# Editing a minibinder against a bacterial morphogenetic protein

The target is a bacterial morphogenetic protein.

Target sequence: MSQAKERPILFSGHMVRAILNGQKTVTRREIKPSMRSADSSFELHQQEDESWRPMHTFDESCMDAKGTEHPIVCPYGQPGDRLWVREAWLADAQLDSIAPRDLSQGEPIFYPADGSVRQTGCAMISQGRGRPSIHMPRWASRILLEVTDVRVERLQDISEEQAEAEGVGFLRHAPDADETLTAAQLFECLWSSINGDESWSGNPWVWVVEFKRIEP

Starting binder: MKSKKEIKKEKELKELLEELVEKELILQEDKEDVLEALEKGYPVNELKQAAIDLAETEYKIKNQ

Predicted structure:
């Protein structure tokens, strides 16, 4: 039995709240082949169950023991693996000059996404400056996800149910929210705000990663 | 080798970071850290979201 692997994943404050509220159980990430050499290519292979699997394809001069085709591995893992969430965070103001790696693991941590505090010892006296999610150490992460499914889909094939599960509900509370927009239309807005309008219209292939929250 | 789309996304990220520093919503050190993460291979869109989230956090703190 192989060990489940843990990988970090970044989420915005809105997405963190959606995960904590149980609204968000899936995330879509564009498939970006890491190889652009002259001796390889990228293509999608439809399987017997009609699912799609991305493949690196090499010419014969680059063949290895697996031949000329190798599956592209999802960077977020496979079912049974875990994702630990990195989000914006901060420590006590007295510690603002202290790098994340130098913080005691017993320090209280404040999470701006929902205003909660991780406290294992002394209370936080004063909120420090915000710290970027990319520097959040594993011990400060409060959200652990278990991957339950990984699929490949076209971005625009998202269903209403899947769009709701992407956590778009917060967009309905925005000033001037258009009450006529469907969940898929809200997801298009969210995607475009992050990735640009050209990304949505290009209808790229995406990893669809489903997950459930588990005890960290 | 980077695509034209990736180069454009990286330029937009750098412009966003400059704007956020100018508005005092992130520190110059934060901008440098994000750019270092970019060089280490973090996806541009994730870094953009991290920068926006940090800026929103600082904005909320300043307006308490």
């Amino acid at each position: 039995m192989s060990q489940a692997k843990e990988r970090p994943i970044l989420f915005s404050g809105h997405m963190v709240r959606a995960i904590l509220n149980g609204q968000k159980t899936v995330t879509r990430r564009e498939i970006k082949p890491s190889m652009r050499s002259a001796d390889s290519s990228f293509e999608l292979h439809q399987q017997e169950d009609e699912s799609w699997r991305p493949m690196h394809t090499f010419d014969e001069s680059c063949m290895d023991a697996k031949g000329t085709e190798h599956p592209i591995v999802c960077p977020y893992g496979q079912p049974g693996d875990r994702l630990w969430v990195r989000e914006a965070w901060l420590a006590d103001a007295q510690l603002d000059s202290i790098a994340p790696r130098d913080l005691s693991q017993g320090e209280p941590i404040f999470y701006p996404a929902d205003g909660s505090v991780r406290q294992t010892g002394c209370a936080m006296i004063s909120q420090g400056r915000g710290r970027p999610s990319i520097h959040m150490p594993r011990w400060a992460s409060r959200i652990l996800l278990e991957v339950t499914d990984v699929r490949v889909e076209r971005l625009q094939d998202i269903s209403e149910e899947q769009a709701e599960a992407e956590g778009v509900g917060f967009l309905r509370h925005a000033p001037d929210a258009d009450e006529t927009l469907t969940a898929a239309q809200l997801f298009e807005c969210l995607w475009s705000s992050i990735n640009g309008d050209e990304s949505w219209s290009g209808n790229p292939w995406v990893w669809v990663v489903e997950f459930k929250r588990i005890e960290p | 080798m980077k695509s034209k789309k990736e180069i454009k996304k990286e330029k937009e990220l750098k412009e966003l970071l400059e704007e956020l520093v100018e508005k005092e919503l992130i520190l110059q050190e934060d901008k440098e850290d994000v750019l270092e993460a970019l060089e280490k291979g973090y996806p541009v869109n994730e870094l953009k979201q991290a920068a926006i989230d940090l800026a929103e956090t600082e904005y909320k703190i300043k307006n308490q």

All structures and binding outcomes here come from predictions of the interface, and none has been checked by experiment.

## D30N and L54A

In the starting design, the first parent, D30 in helix 2 forms a salt bridge with target R129, and L54 in helix 3 rests against target G130, R131 and P132. What happens when D30N removes the charge and L54A shortens the side chain?

Prediction: Computed binding goes down, and the parent stays. The candidate cannot be placed reliably on the target. Losing either the charge pair or the nonpolar contact could be responsible.

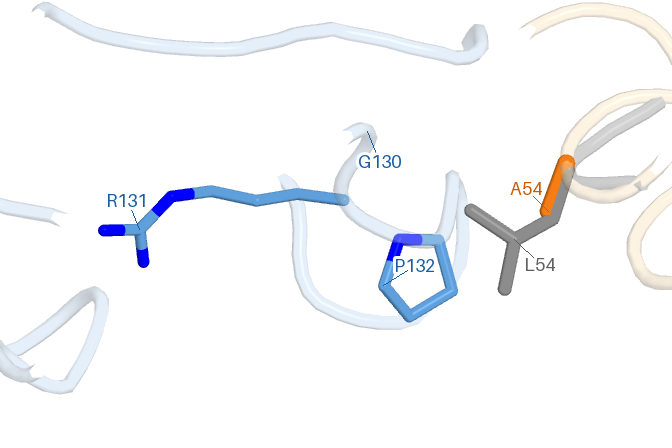
L54A overlaid on the parent's pose near target G130, R131 and P132, with the old side chain gray, the new one orange and target residues blue. In every panel, a dashed line is a polar contact in that particular model; some don't hold up in repeat predictions, and the text doesn't count them.

## K48I and T57L

On binder helix 3, K48 hydrogen-bonds to the backbone of target S193 and I194, while T57 touches target P112. How do nonpolar replacements at both positions fare?

Prediction: Computed binding is about level, so neither edit is kept. L57 reaches target L90 and G130 as well as P112, but I48 finds no lasting partner. A gain and a loss may cancel.

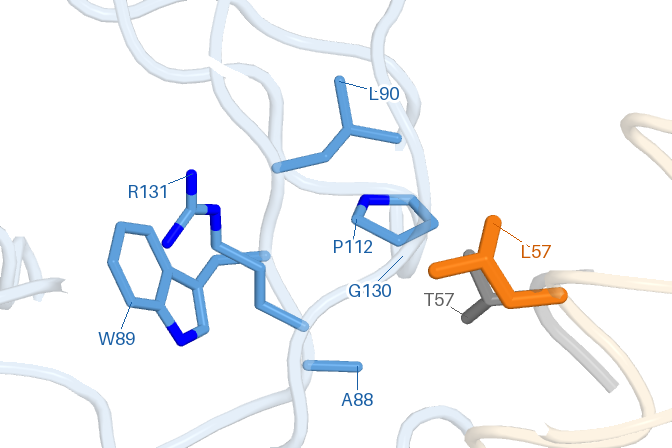
T57L among target residues including L90, P112 and G130.

## K9M and Y42F

Binder K9 in helix 1 pairs with target E30 but also sits near the positive target K32. Binder Y42, in a loop, touches target L10 and hydrogen-bonds to R86. What follows from removing lysine's charge and tyrosine's hydroxyl?

Prediction: The calculation has no clear preference, and the parent remains. M9 meets target N195, and F42 meets target I134. Relief of charge repulsion may offset the lost polar contacts.

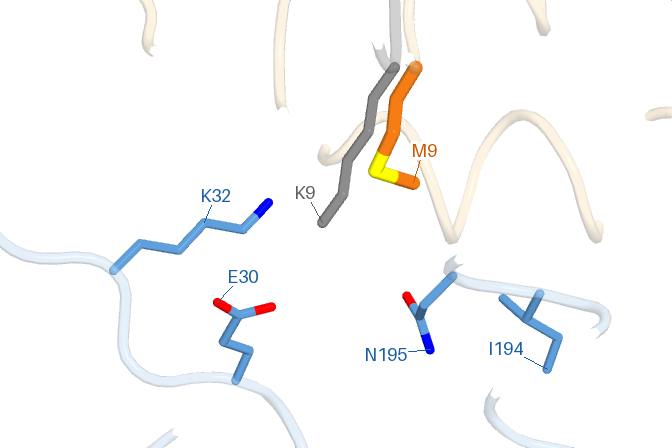
K9M near target E30, K32, I194 and N195.

## K9H and L47Y

This candidate puts histidine in place of binder K9, beside target E30 and K32, and tyrosine in place of L47, a helix 3 residue that grazes target I134. How does the interface respond to these rings?

Prediction: The pair is disfavored by the calculation and dropped. No dependable bound arrangement emerges, so contacts cannot show which edit is responsible.

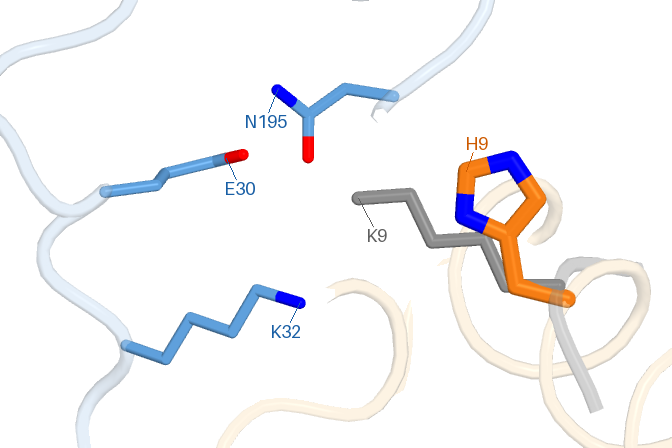
K9H beside target E30, K32 and N195.

## N45L and A50S

In binder helix 3, N45 lies against target I194 and N195, hydrogen-bonding to the latter, and A50 skims target S133 and I134. What if the first becomes nonpolar and the second polar?

Prediction: Computed binding falls, leaving the parent in place. The candidate's position on the target is uncertain. Leucine cannot make the amide's hydrogen bond, and serine may bury an unpaired hydroxyl; either could matter.

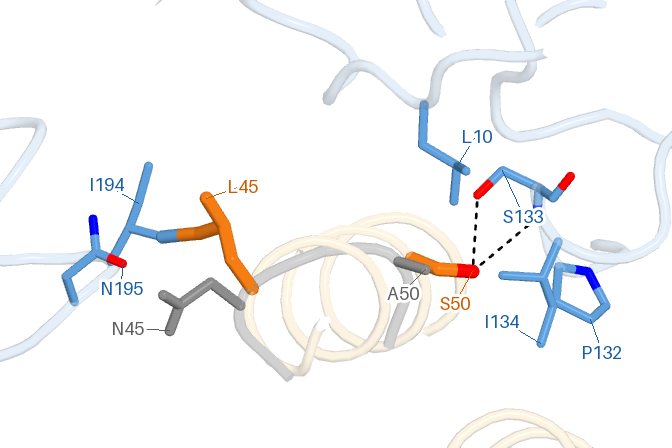
N45L and A50S with target residues including S133, I134, I194 and N195.

## K9Q

Binder K9 is attracted to target E30 and repelled by target K32. What does glutamine, neutral but still polar, do here on its own?

Prediction: Computed binding goes up, and K9Q enters the parent. Q9 hydrogen-bonds to target K32 and the backbone of N195, while binder K5 takes over the salt bridge with target E30. Glutamine probably helps by turning a repelling neighbor into a partner.

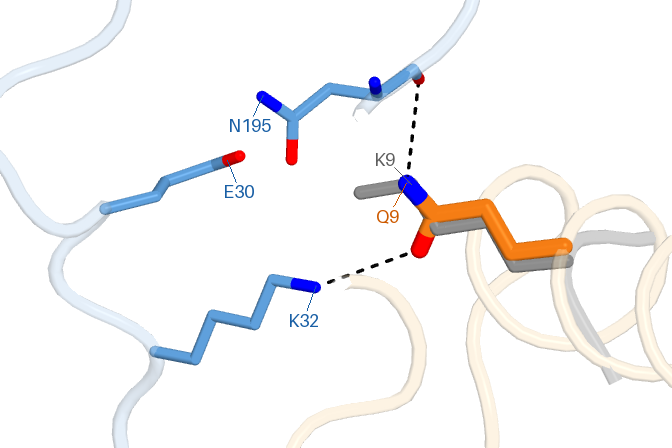
K9Q with target E30, K32 and N195.

## I61Q

Near the end of binder helix 3, I61 makes only glancing contact with target L90, Q127, G128 and G130. How does an amide compare with this branched hydrocarbon?

Prediction: The edit is strongly favored by the calculation and carried forward. Q61 hydrogen-bonds to the backbone of target G128, although binder N45 loses contact with target N195. Glycine leaves its backbone accessible, which likely suits a polar partner.

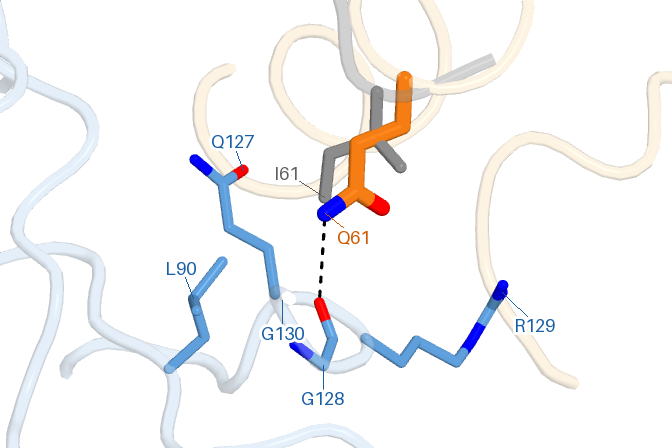
I61Q beside target L90 and the loop from Q127 to G130.

## Y42W

Binder Y42 now lies against target L10 and I134 and hydrogen-bonds to R86. Does a larger aromatic ring change things?

Prediction: Computed binding hardly moves, and tyrosine stays. W42 retains only the contact with target I134, suggesting that the bond to R86 is dispensable.

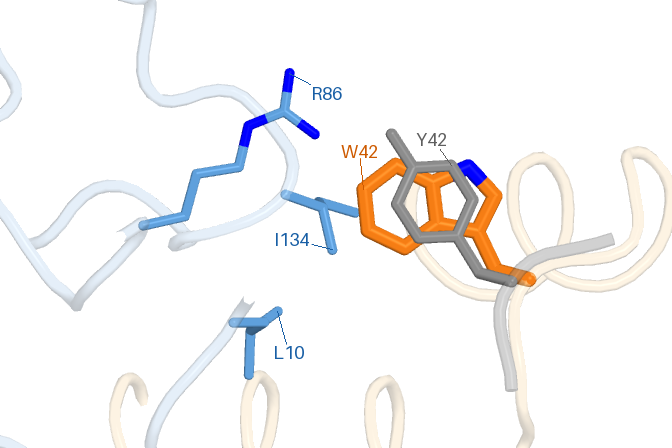
Y42W near target L10, R86 and I134.

## D30H

In the current parent, D30 only brushes target R129 and P132. What comes of exchanging this acid for histidine?

Prediction: The candidate roughly ties with the parent and is set aside. H30 hydrogen-bonds to the backbone of target G130. Target R129 leaves binder L27 and E58 and pairs with binder E29, in what looks like an even trade.

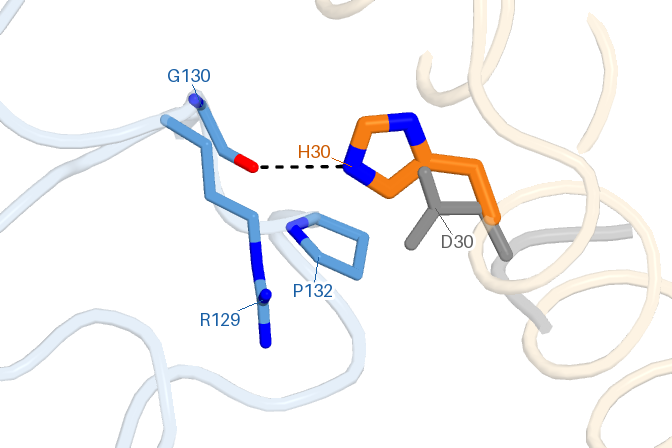
D30H beside target R129, G130 and P132.

## E46P

E46, early in binder helix 3, touches target L10 and forms a salt bridge with target R29. What effect does proline have here?

Prediction: Computed binding drops sharply, so E46 is retained. The model finds no trustworthy placement for the candidate. Proline removes both the charge and the backbone NH, so it may disturb the helix as well as the pairing with target R29.

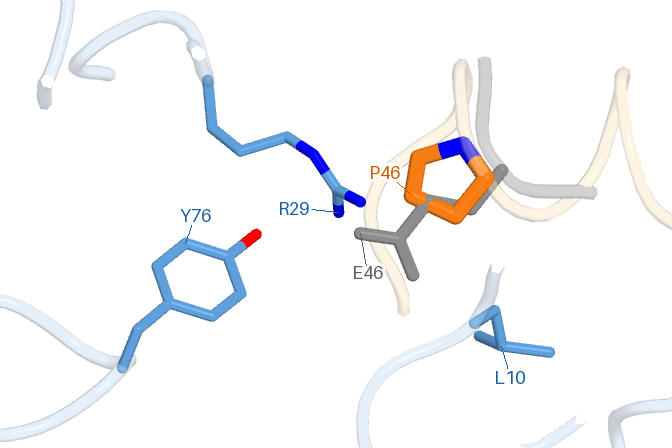
E46P with target L10, R29 and Y76.

## Q49E

Q49 on binder helix 3 nestles against target S12 and I194. Glutamate has nearly the same shape but carries a negative charge. Does that difference matter?

Prediction: The edit is heavily disfavored by the calculation and discarded. E49 keeps target I194 but loses S12, and binder Q9 loses its bond to target N195. A plausible cause is the cost of partly burying a charge without a positive partner.

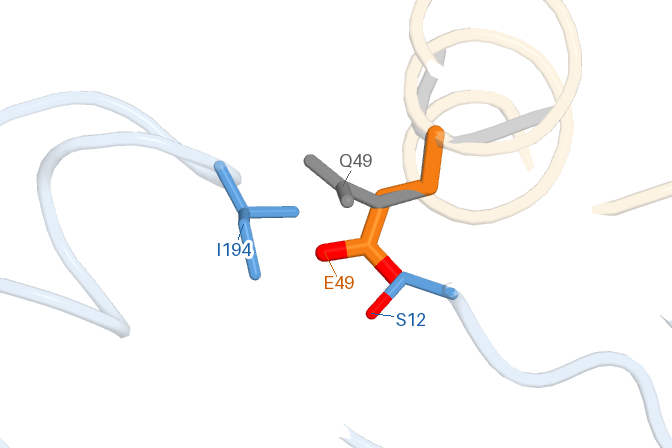
Q49E next to target S12 and I194.

## T57I

Binder T57 contacts target P112. Isoleucine keeps threonine's branching but replaces the hydroxyl with an ethyl group. How does it fare?

Prediction: Computed binding rises, and this candidate becomes the parent. I57 covers target G130 as well as P112, probably a closer match to this nonpolar patch. Leucine also extends the contact here, but its pairing with K48I may hide any benefit.

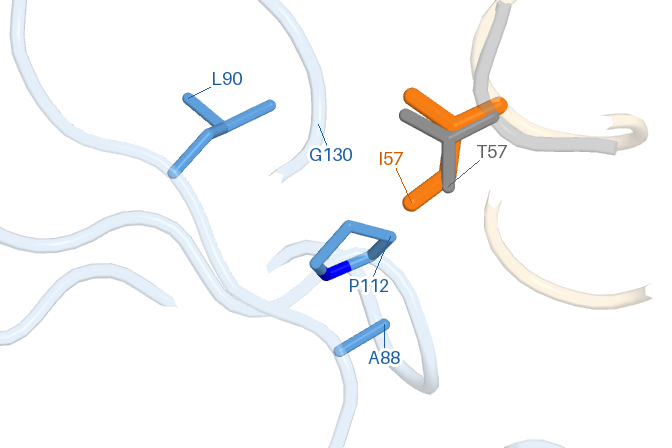
T57I among target A88, L90, P112 and G130.

## E58Y

E58 in binder helix 3 forms a salt bridge with target R129. Arginine can partner acids or aromatic rings, so what happens with tyrosine?

Prediction: Computed binding goes down steeply, and E58 stays. Y58 lies against target R129 and hydrogen-bonds to the G130 backbone. Binder E29 now pairs with that arginine, binder L27 loses it, and binder Q9 loses its bond to target N195. The new contacts apparently cannot replace the old arrangement.

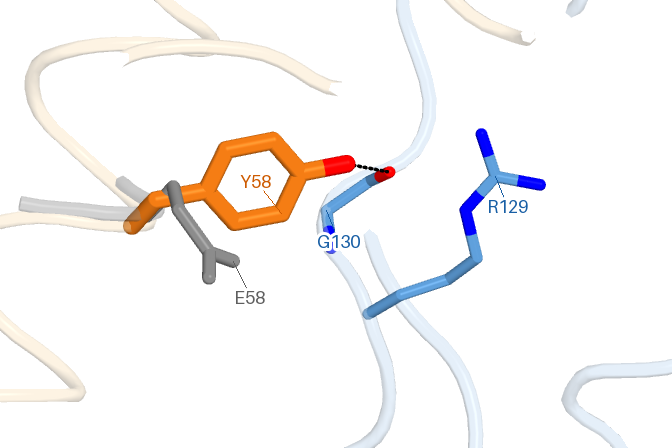
E58Y with target R129 and G130.

## K48F and Q61I

Binder K48 now has only faint contact with target S193 and I194, while binder Q61 bonds to the backbone of target G128. What results from phenylalanine at 48 and the original isoleucine at 61?

Prediction: The calculation strongly disfavors the pair, and the parent is unchanged. F48 has no consistent partner, and I61 scarcely reaches target G128. Given the effect of I61Q alone, the lost hydrogen bond is the likely cause, though K48F may contribute.

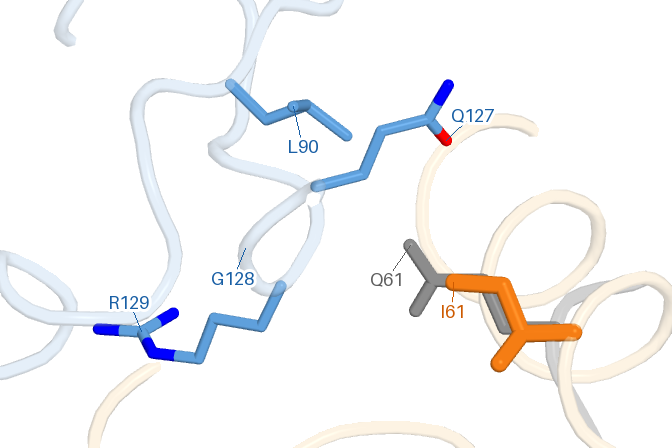
Q61I near target L90, Q127, G128 and R129.

## I26K

I26, in a binder loop, is just within reach of target R129. What does lysine do at this marginal contact?

Prediction: Computed binding falls a long way, and the edit is rejected. With no reliable complex to inspect, the reason is uncertain: lysine may repel the arginine, or isoleucine may support the binder's own fold.

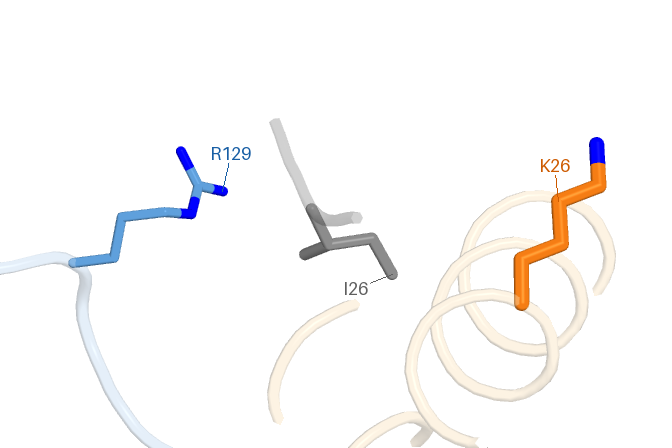
I26K overlaid on the parent's pose beside target R129.

## K5M and A50V

K5 in binder helix 1 pairs with target E30, and binder A50 lightly touches target S133. What if the lysine becomes methionine and the alanine grows to valine?

Prediction: The pair is favored by the calculation, and both edits join the parent. M5 settles against target E198 and S199, and V50 reaches target P132, while binder Y42 loses its bond to target R86. Closer packing may explain the gain, but neither edit is tested alone.

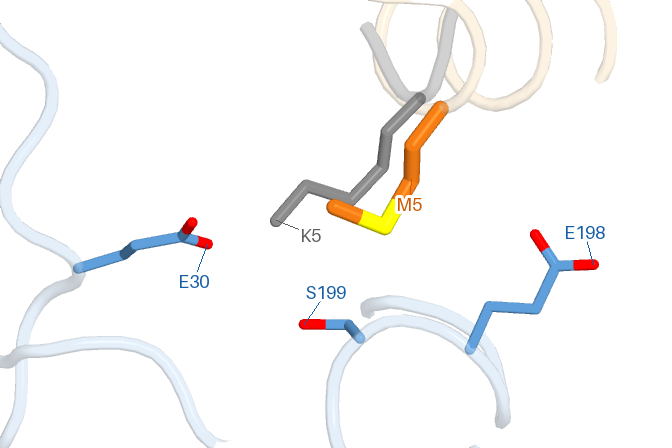
K5M with target E30, E198 and S199.

## M5R

Binder M5 rests on target E198 and S199. What happens when arginine brings a positive charge back?

Prediction: Computed binding holds about steady, and methionine remains. R5 pairs with target E30 and hydrogen-bonds to S199, but it sits near the positive target K32, and binder Q9 loses its bond to target N195. These effects may balance.

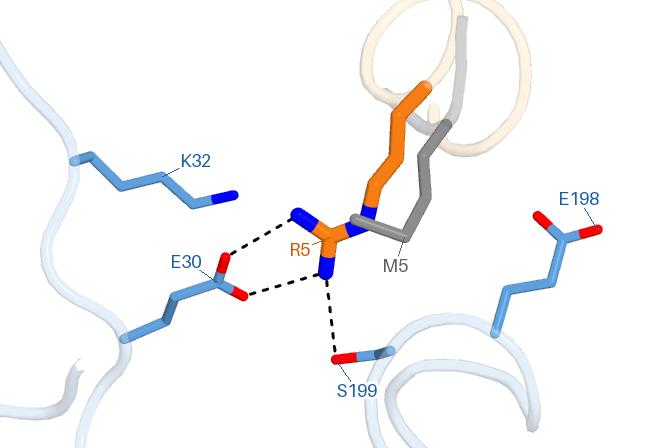
M5R among target E30, K32, E198 and S199.

## The resulting design

The best design carries K5M, K9Q, A50V, T57I and I61Q, and its computed binding is far above that of the start, with a confidently predicted interface.

Final binder: MKSKMEIKQEKELKELLEELVEKELILQEDKEDVLEALEKGYPVNELKQVAIDLAEIEYKQKNQ

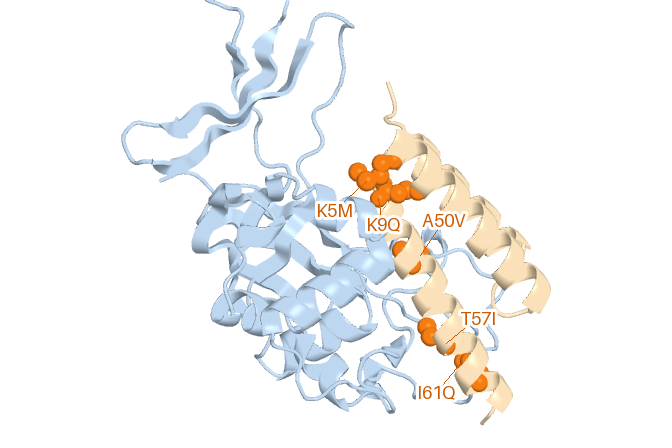
The final complex, with the target pale blue, the binder pale orange and side chains that differ from the start as orange spheres.

## What this target wants from a binder

The predictions favor an interface carried mainly by binder helix 3. Nonpolar V50, L54 and I57 cover target P112 and the stretch from G130 to P132. Acids at binder positions 46 and 58 meet target R29 and R129. Neutral glutamines suit position 49, beside target S12 and I194, and position 61, at the backbone of target G128. Binder D53 also contacts target S12 and G13, though no edit tests it.

On helix 1, the calculation prefers a neutral hydrogen-bonding side chain at position 9, near target K32. Binder positions 5, 30 and 42 tolerate some variety.

The predictions argue against proline at binder position 46, an acid at 49, tyrosine at 58, isoleucine at 61 and lysine at 26. The last shows that even a residue with little target contact can be costly to change.